Client: The target is a Cupin 2 conserved barrel domain protein from Pseudomonadota: MHRDEFLAALSSEGFNEVVTVTREPNVALDLHAHPFEAKALILEGNLTIRTGRTDDDARTYSAGDVFHLAANIEHSEQYGPEGVSYLVGRK

The starting antibody Fv is: VH: QVQLVQSGAEVKKPGASVKVSCKASGYNFLEFAIHWVRQAPGQGLEWMGEIWPRTGHTNYNEKFNTRVTMTRDTSTSTVYMELSSLRSEDTAVYYCVLIIDDPEEGPSAYWGQGTTVTVSS VL: DIQLTQSPSFLSASVGDRVTITCSASTSVHFVEWYQQKPGKAPKLLIYTTSILQSGVPSRFSGSGSGTEFTLTISSLQPEDFATYYCHQDSLKTSTFGQGTKLEIK

Structure prediction before any mutation:
């Protein structure tokens, strides 16, 4: 997804102003949840997100991909070999 | 409160090496990269590289890649930048820089006080 | 390999003026930051993600742009705004500053 298209979509859906996040190569963040809905566009690198209890919920997102997490969904994160940067809004 | 405190000024001869330290406090030292940026007298800002303290992973500006080494000591929350084979053109103020970001609040930038390195014969 | 070229390199202006500083990238970048630096001090972050003001930055500052062309605008100069301004881009492996724009009182 193009950045401008993503920003327009977030604005129309009522997300807060976006912020950029950068994360360390080859590191994992253990299972957690947030009390907010999150929608993000990957700018560089890649990120693997696993939701729920099954391996079928694992997905890898690369530059141009969008991920969407509902509020209170438990997930874990694995950052790729170059790290990851993404543009994220909350709701 | 976040602080970056750098080692004191250095005077060096051409061909020597210099090692500048940056002690970090007030946040989780392992979580964010620390960058090094220099500024020669009357000149602009020049990024030298970064280090991720948890793993020691580094990325260097290609201009300095053969002469710069960045390291850290996690027990003292300190990073180091070593520049070898010094030339007069390396005379500058050297800053360590921390960007703290998170999905909720966006970035905050913190700069050390700077370390003046003078290279003269 | 990304180069950032700022224009102008020097700008003379009066209090109350509207000024615009441009930043041109050698290849397309996602966004830029803008820093303000006063003599003898470390730079301060003004704007991140091209257009978002850092907390505590006055609303007279604004940023815009995309691709290879970005701008910093000060809508009504104040005495404390006379400084050097840098655009900056960041990627996972490298970072680049523009050469700077010195803004002086006329």
């Amino acid at each position: 997804m193009h950045r401008d298209e993503f920003l327009a979509a977030l604005s129309s859906e009522g997300f807060n102003e976006v912020v950029t996040v950068t994360r360390e190569p080859n590191v994992a963040l253990d299972l957690h949840a947030h009390p907010f809905e999150a929608k993000a566009l990957i700018l560089e690198g890649n990120l693997t997100i696993r939701t729920g209890r099954t391996d079928d919920d694992a997905r890898t997102y690369s530059a141009g991909d969008v991920f969407h997490l509902a509020a209170n969904i438990e997930h874990s994160e694995q950052y790729g070999p170059e790290g990851v940067s993404y543009l994220v809004g909350r709701k | 409160q976040v602080q970056l405190v750098q080692s004191g000024a250095e005077v060096k001869k051409p061909g020597a090496s210099v090692k500048v330290s940056c002690k970090a406090s007030g946040y989780n030292f392992l979580e964010f990269a620390i960058h090094w940026v220099r500024q020669a007298p009357g000149q602009g800002l020049e990024w030298m590289g970064e280090i991720w303290p948890r793993t020691g992973h580094t990325n260097y500006n290609e201009k300095f890649n053969t002469r710069v080494t960045m390291t850290r000591d996690t027990s003292t929350s300190t990073v180091y930048m070593e520049l070898s084979s010094l030339r007069s053109e390396d005379t500058a103020v050297y800053y360590c820089v921390l960007i703290i970001d998170d999905p909720e609040e966006g970035p905050s930038a913190y700069w050390g006080q700077g370390t003046t390195v003078t290279v003269s014969s | 390999d990304i180069q950032l070229t700022q224009s102008p390199s020097f700008l003379s202006a009066s209090v109350g003026d509207r000024v615009t500083i441009t930043c041109s990238a050698s290849t397309s970048v996602h966004f830029v930051e803008w820093y303000q630096q006063k003599p003898g001090k470390a730079p301060k972050l003004l704007i991140y993600t091209t257009s978002i003001l850092q907390s505590g930055v006055p609303s007279r500052f604004s940023g815009s742009g995309s691709g290879t062309e970005f701008t910093l605008t000060i809508s009504s100069l104040q005495p404390e705004d006379f400084a050097t301004y840098y655009c900056h881009q960041d990627s996972l492996k490298t970072s680049t500053f523009g050469q700077g724009t010195k803004l002086e009182i006329k």

Consultant: All the structures and binding effects we discuss are computed, and none is measured.

Client: Numbering sequentially along each chain, with H: for heavy, L: for light and no prefix for the target, what does H:L30->M/H:R54->Y/L:S91->N do?

Consultant: H:R54 forms a salt bridge with E24 and rests on V27, while H:L30 grazes E24 and L:S91 grazes E44. Predicted affinity falls sharply. The variant cannot be placed reliably, so its contacts are unknown. Losing the charge pair may matter, but the three substitutions cannot be separated.

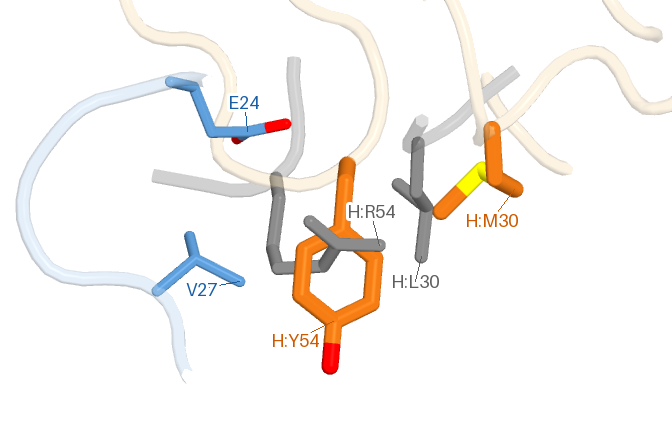
H:R54->Y/H:L30->M near E24 and V27, with old side chains gray, new ones orange and target residues blue. Only one of the repeated predictions is pictured each time, with dashes for its possible hydrogen bonds; the text follows the consensus of the predictions, so the two can differ.

Client: What about H:L30->F/H:D101->L?

Consultant: H:L30 skims E24. H:D101, in CDR-H3, lies against V21, hydrogen-bonds to the T22 backbone and pairs with the charge of R23. The variant is predicted to be very harmful. H:F30 still skims E24, but H:L101 keeps only the V21 contact, and H:T55 loses its hydrogen bonds to E24. Leucine probably cannot satisfy the polar groups along this strand.

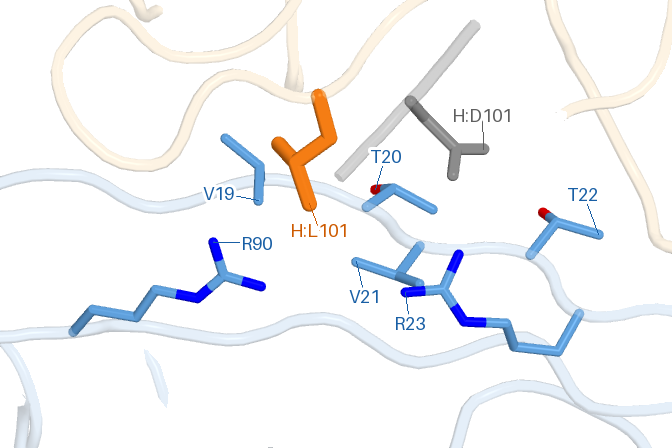
H:D101->L beside V21, T22 and R23.

Client: And H:T55->H/L:H30->I/L:I52->H?

Consultant: H:T55 hydrogen-bonds to E24, L:H30 bonds to R3 and the L43 backbone, and L:I52 rests on E17. This is predicted to diminish binding greatly. H:H55 only brushes V27, while L:I30 leans on L43 and L:H52 on E17. Hydrogen bonds lost at two sites are the likely cost.

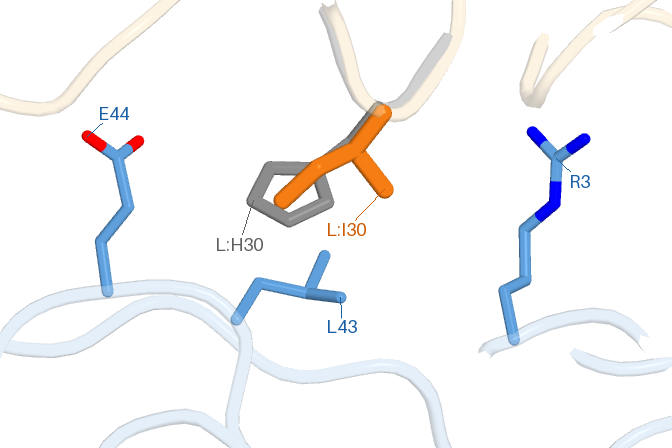
L:H30->I with R3, L43 and E44.

Client: How does H:T55->P/H:E105->D fare?

Consultant: H:T55 holds E24 through both backbone and side chain, whereas H:E105 has no lasting contact. Predicted affinity falls. H:P55 just reaches P25, and H:D105 just reaches V19. Proline has neither a hydroxyl nor a backbone NH to offer E24, which plausibly explains the drop.

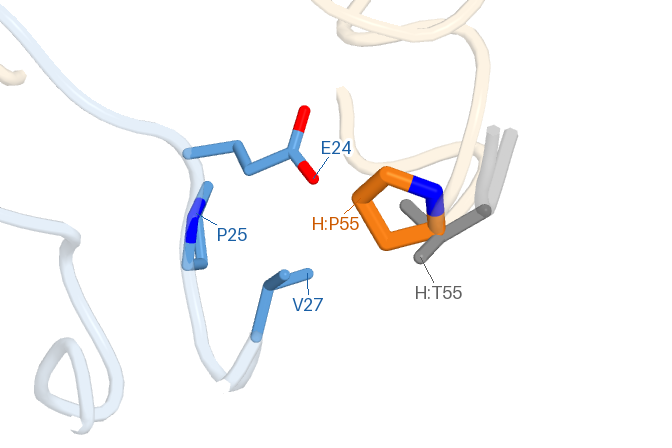
H:T55->P near E24, P25 and V27.

Client: What happens with H:D102->T/L:T50->D?

Consultant: The old residues only graze the target, H:D102 at V19 and L:T50 at R3. The pair is predicted to boost binding and becomes the current lead. L:D50 forms a salt bridge with R3 on the helix, H:T102 brushes V19, V21 and R23, and H:D101 gains a backbone hydrogen bond to R23. The new charge pair is an attractive explanation, though either substitution may contribute.

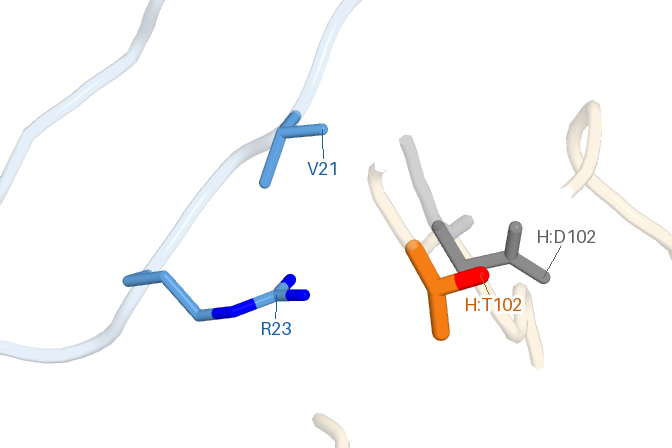
H:D102->T beside V21 and R23.

Client: What does L:S91->H do to that lead?

Consultant: L:S91 lightly touches E44. Predicted affinity holds about level, so serine stays. Histidine settles against E44, but that extra contact apparently adds little.

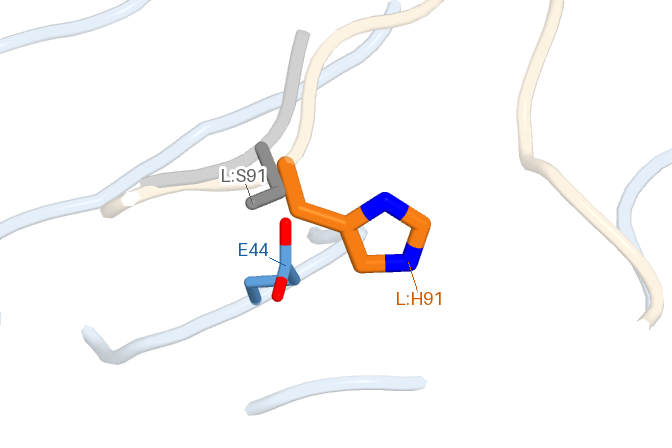
L:S91->H next to E44.

Client: And H:G106->P?

Consultant: H:G106 has a glancing contact with V19. Predicted affinity rises, and proline joins the current lead. Its contact is just as slight, so contacts do not explain the gain. Proline may stiffen CDR-H3 in a suitable shape.

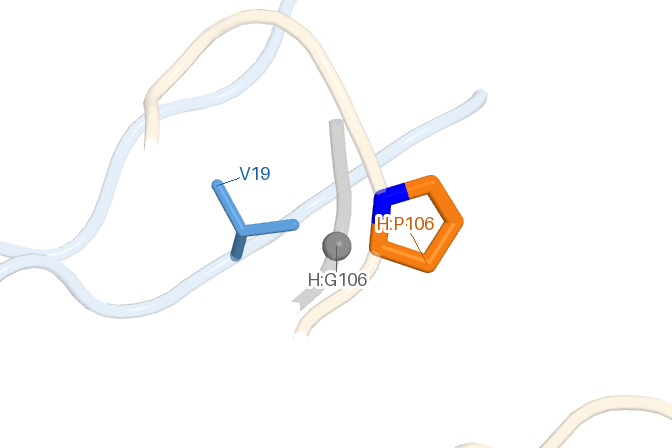
H:G106->P next to V19.

Client: How about H:P107->L/H:A109->S/L:F31->V?

Consultant: H:P107 skims V19, H:A109 makes no regular contact, and L:F31 lies against T20 and L43. The set is predicted to be helpful, and all three carry forward. H:L107 now covers V19, H:S109 stays uninvolved, and L:V31 only brushes R3, T20 and L87. Elsewhere, H:P103 reaches V88, L:Y48 hydrogen-bonds to E17, and L:T49 bonds to the V18 backbone. More hydrophobic contact on one side and less bulk on the other may seat the antibody better along the strand.

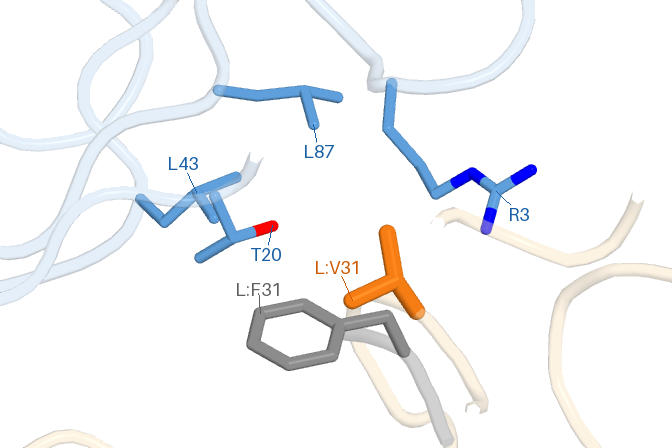
L:F31->V among R3, T20, L43 and L87.

Client: What comes of H:L107->N/L:T49->R?

Consultant: H:L107 sits on V19, and L:T49 touches V18 and bonds to its backbone. Predicted affinity falls steeply. L:R49 keeps both contacts, but H:N107 lets go of the target, and hydrogen bonds to E24 and R23 are lost elsewhere. Asparagine probably suits the nonpolar V19 poorly, although arginine's bulk or charge could also hurt.

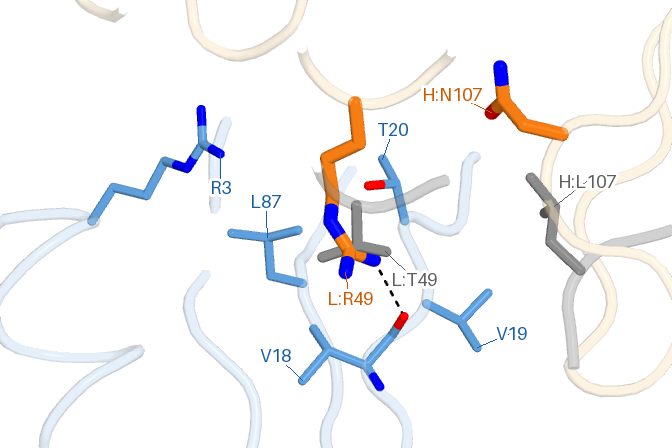
L:T49->R/H:L107->N around R3, V18 and V19.

Client: And H:T102->L/L:T49->S?

Consultant: H:T102 brushes V19, V21 and R23, while L:T49 holds V18. The variant is predicted to be harmless, but is not kept. H:L102 remains peripheral, and L:S49 loses some packing while retaining the bond to V18's backbone. Threonine's methyl group seems dispensable.

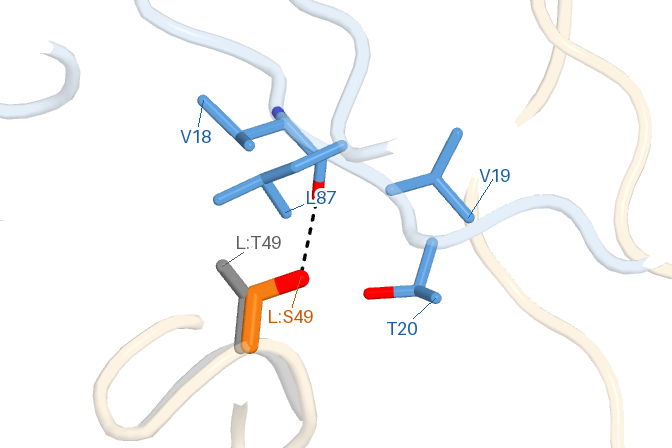
L:T49->S near V18, V19 and T20.

Client: What about H:E104->D/L:S91->N?

Consultant: H:E104 rests on F36 and bonds through its backbone to R90, and L:S91 grazes E44. Predicted affinity hardly moves, and the current lead stands. Both replacements keep those contacts, presumably because a backbone bond depends little on side-chain length.

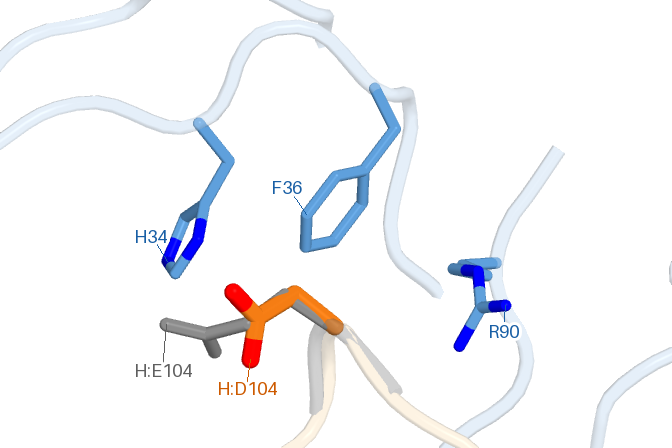
H:E104->D with H34, F36 and R90.

Client: What does the framework substitution L:Y48->V do?

Consultant: L:Y48 hydrogen-bonds to E17. Replacing it is predicted to be harmful. Valine merely skims V19, and CDR-H3 loses some contacts with V88 and F36, along with a backbone bond to R90. Tyrosine's reach and hydroxyl likely secure E17 and help position that loop.

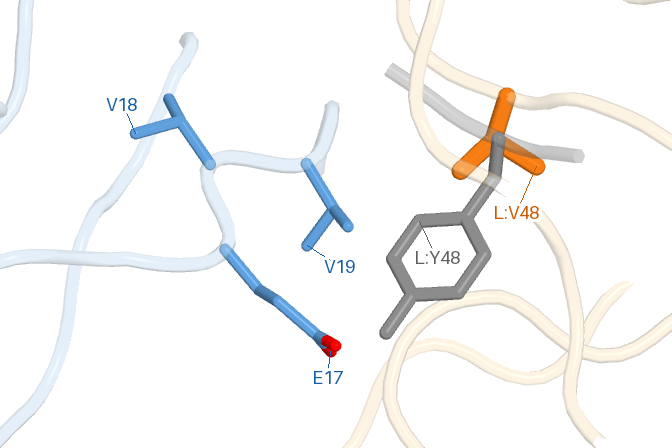
L:Y48->V beside E17, V18 and V19.

Client: And L:I52->L?

Consultant: In the current lead, L:I52 leans on V18. The swap is predicted to be harmless, and isoleucine stays. Leucine makes the same contact, suggesting that either hydrophobic shape fits.

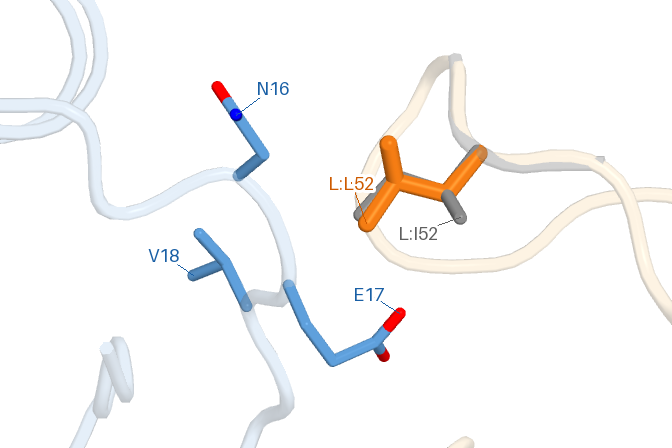
L:I52->L near N16, E17 and V18.

Client: How does H:L30->V/L:L92->I compare?

Consultant: H:L30 just reaches E24. L:L92 nestles against E44, E82, G83 and V84, with a backbone bond to E44. Predicted affinity is essentially unchanged, so neither is adopted. H:V30 stays marginal and L:I92 gives up only E82, so similar bulk appears sufficient.

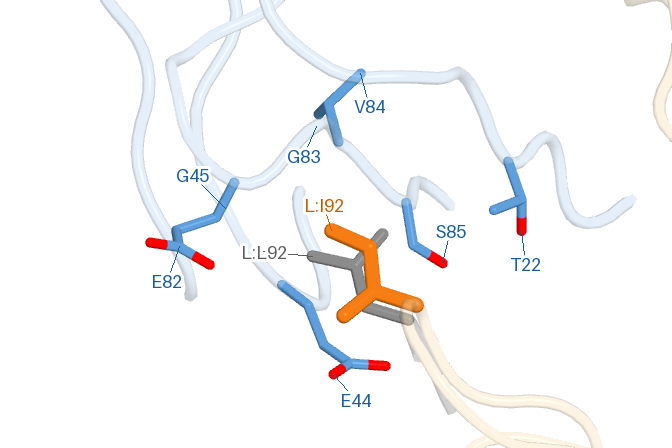
L:L92->I among E44, E82, G83 and V84.

Client: What about H:D101->N/H:E104->D?

Consultant: H:D101 engages V21, T22 and R23, including the salt bridge, and H:E104 meets F36 and R90. Predicted affinity stays about the same, leaving the current lead in place. H:N101 loses the T22 bond but still touches V21 and hydrogen-bonds to R23, while H:D104 retains only F36. Set beside the H:L101 variant, this suggests that polarity matters more than charge at H:101.

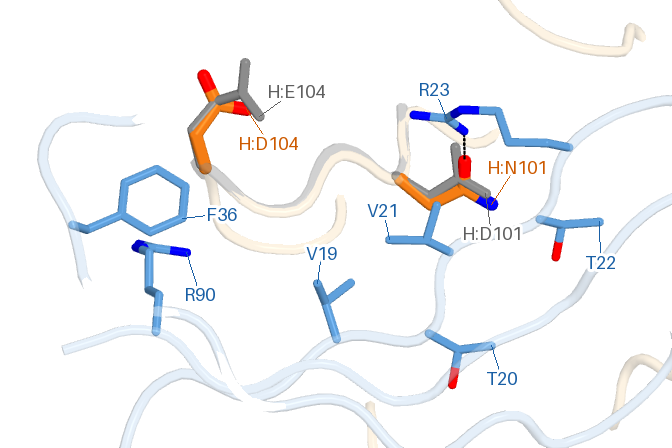
H:D101->N/H:E104->D with V21, T22, R23, F36 and R90.

Client: And H:H57->Y/L:V31->F/L:D50->T?

Consultant: H:H57 rests on P25, L:V31 brushes R3, T20 and L87, and L:D50 pairs with R3. Together, the substitutions are predicted to diminish binding. H:Y57 keeps P25, L:F31 returns to T20 and L43, and L:T50 offers R3 a hydrogen bond in place of the salt bridge. The bonds from L:Y48 to E17 and L:T49 to V18 vanish. Phenylalanine may hold the light chain off that strand, but the lost charge could matter too.

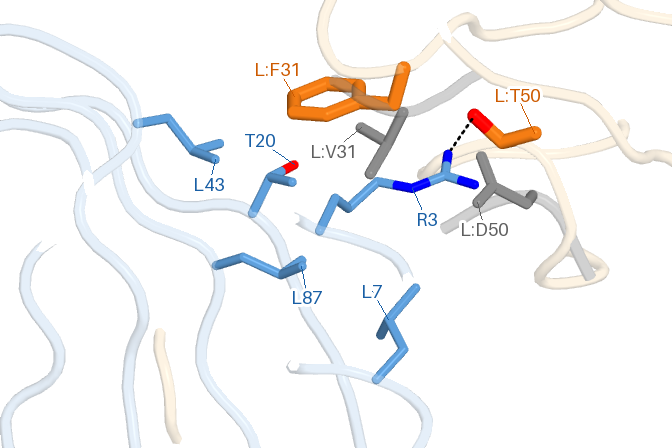
L:V31->F/L:D50->T around R3, T20, L43 and L87.

Client: What happens with H:P103->G/L:Y48->A/L:K93->R?

Consultant: H:P103 fits against V21, F36 and V88 with a backbone bond to R90, L:Y48 bonds to E17, and L:K93 forms a salt bridge with E82. Predicted affinity falls. H:G103 keeps only the backbone bond, L:A48 has no stable contact, and L:R93 scarcely reaches E82. Any of these losses could contribute.

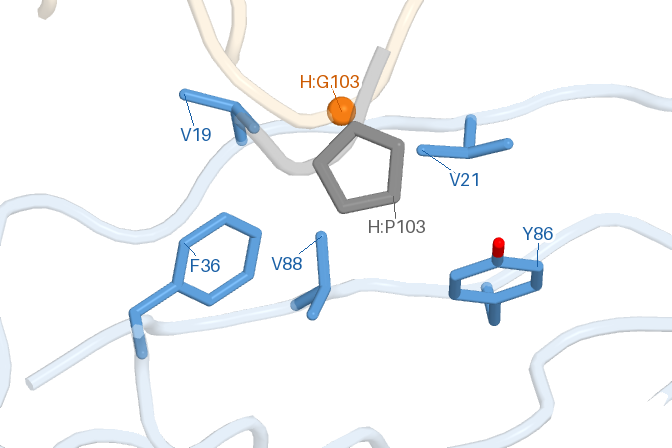
H:P103->G among V21, F36 and V88.

Client: Which design comes out best overall?

Consultant: It is the current lead, carrying H:D102->T/H:G106->P/H:P107->L/H:A109->S/L:F31->V/L:T50->D. Its predicted affinity is far above the start, and its interface is modelled with confidence. Its sequence is: VH: QVQLVQSGAEVKKPGASVKVSCKASGYNFLEFAIHWVRQAPGQGLEWMGEIWPRTGHTNYNEKFNTRVTMTRDTSTSTVYMELSSLRSEDTAVYYCVLIIDTPEEPLSSYWGQGTTVTVSS VL: DIQLTQSPSFLSASVGDRVTITCSASTSVHVVEWYQQKPGKAPKLLIYTDSILQSGVPSRFSGSGSGTEFTLTISSLQPEDFATYYCHQDSLKTSTFGQGTKLEIK

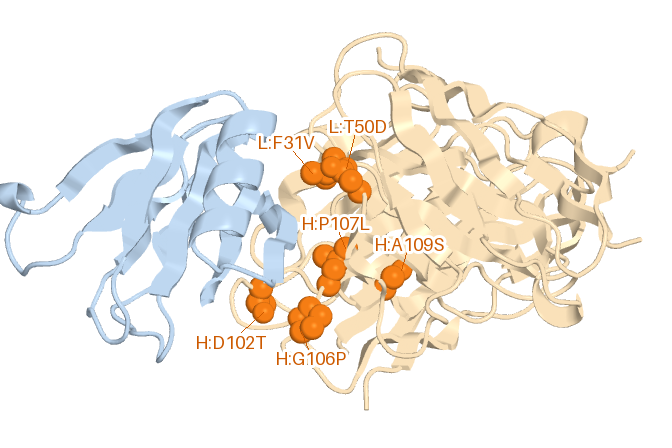
The final complex, with the target pale blue, the binder pale orange and side chains that differ from the start as orange spheres.

Client: So what does this target want from a binder?

Consultant: The predictions favor nonpolar side chains against its strands: H:L107 on V19, H:P103 among V21, V88 and the loop residue F36, and leucine or isoleucine at L:52 and L:92. H:W52 covers T22 through E24. Around these, they favor polar partners for the target's charges: H:T55 for E24, aspartate or asparagine at H:101 for R23, L:Y48 for E17, L:D50 for R3, L:H30 for E44 and L:K93 for E82. They also favor proline at H:106 and probably a small residue at L:31.

They argue against shortening L:Y48, making H:101 hydrophobic or H:107 polar, and removing the hydrogen-bonding groups at H:55 or L:30. Only the preferences for L:Y48 and H:P106 rest on single substitutions, and the others are inferred from combined changes or modelled contacts, apart from the directly compared tolerance at L:52.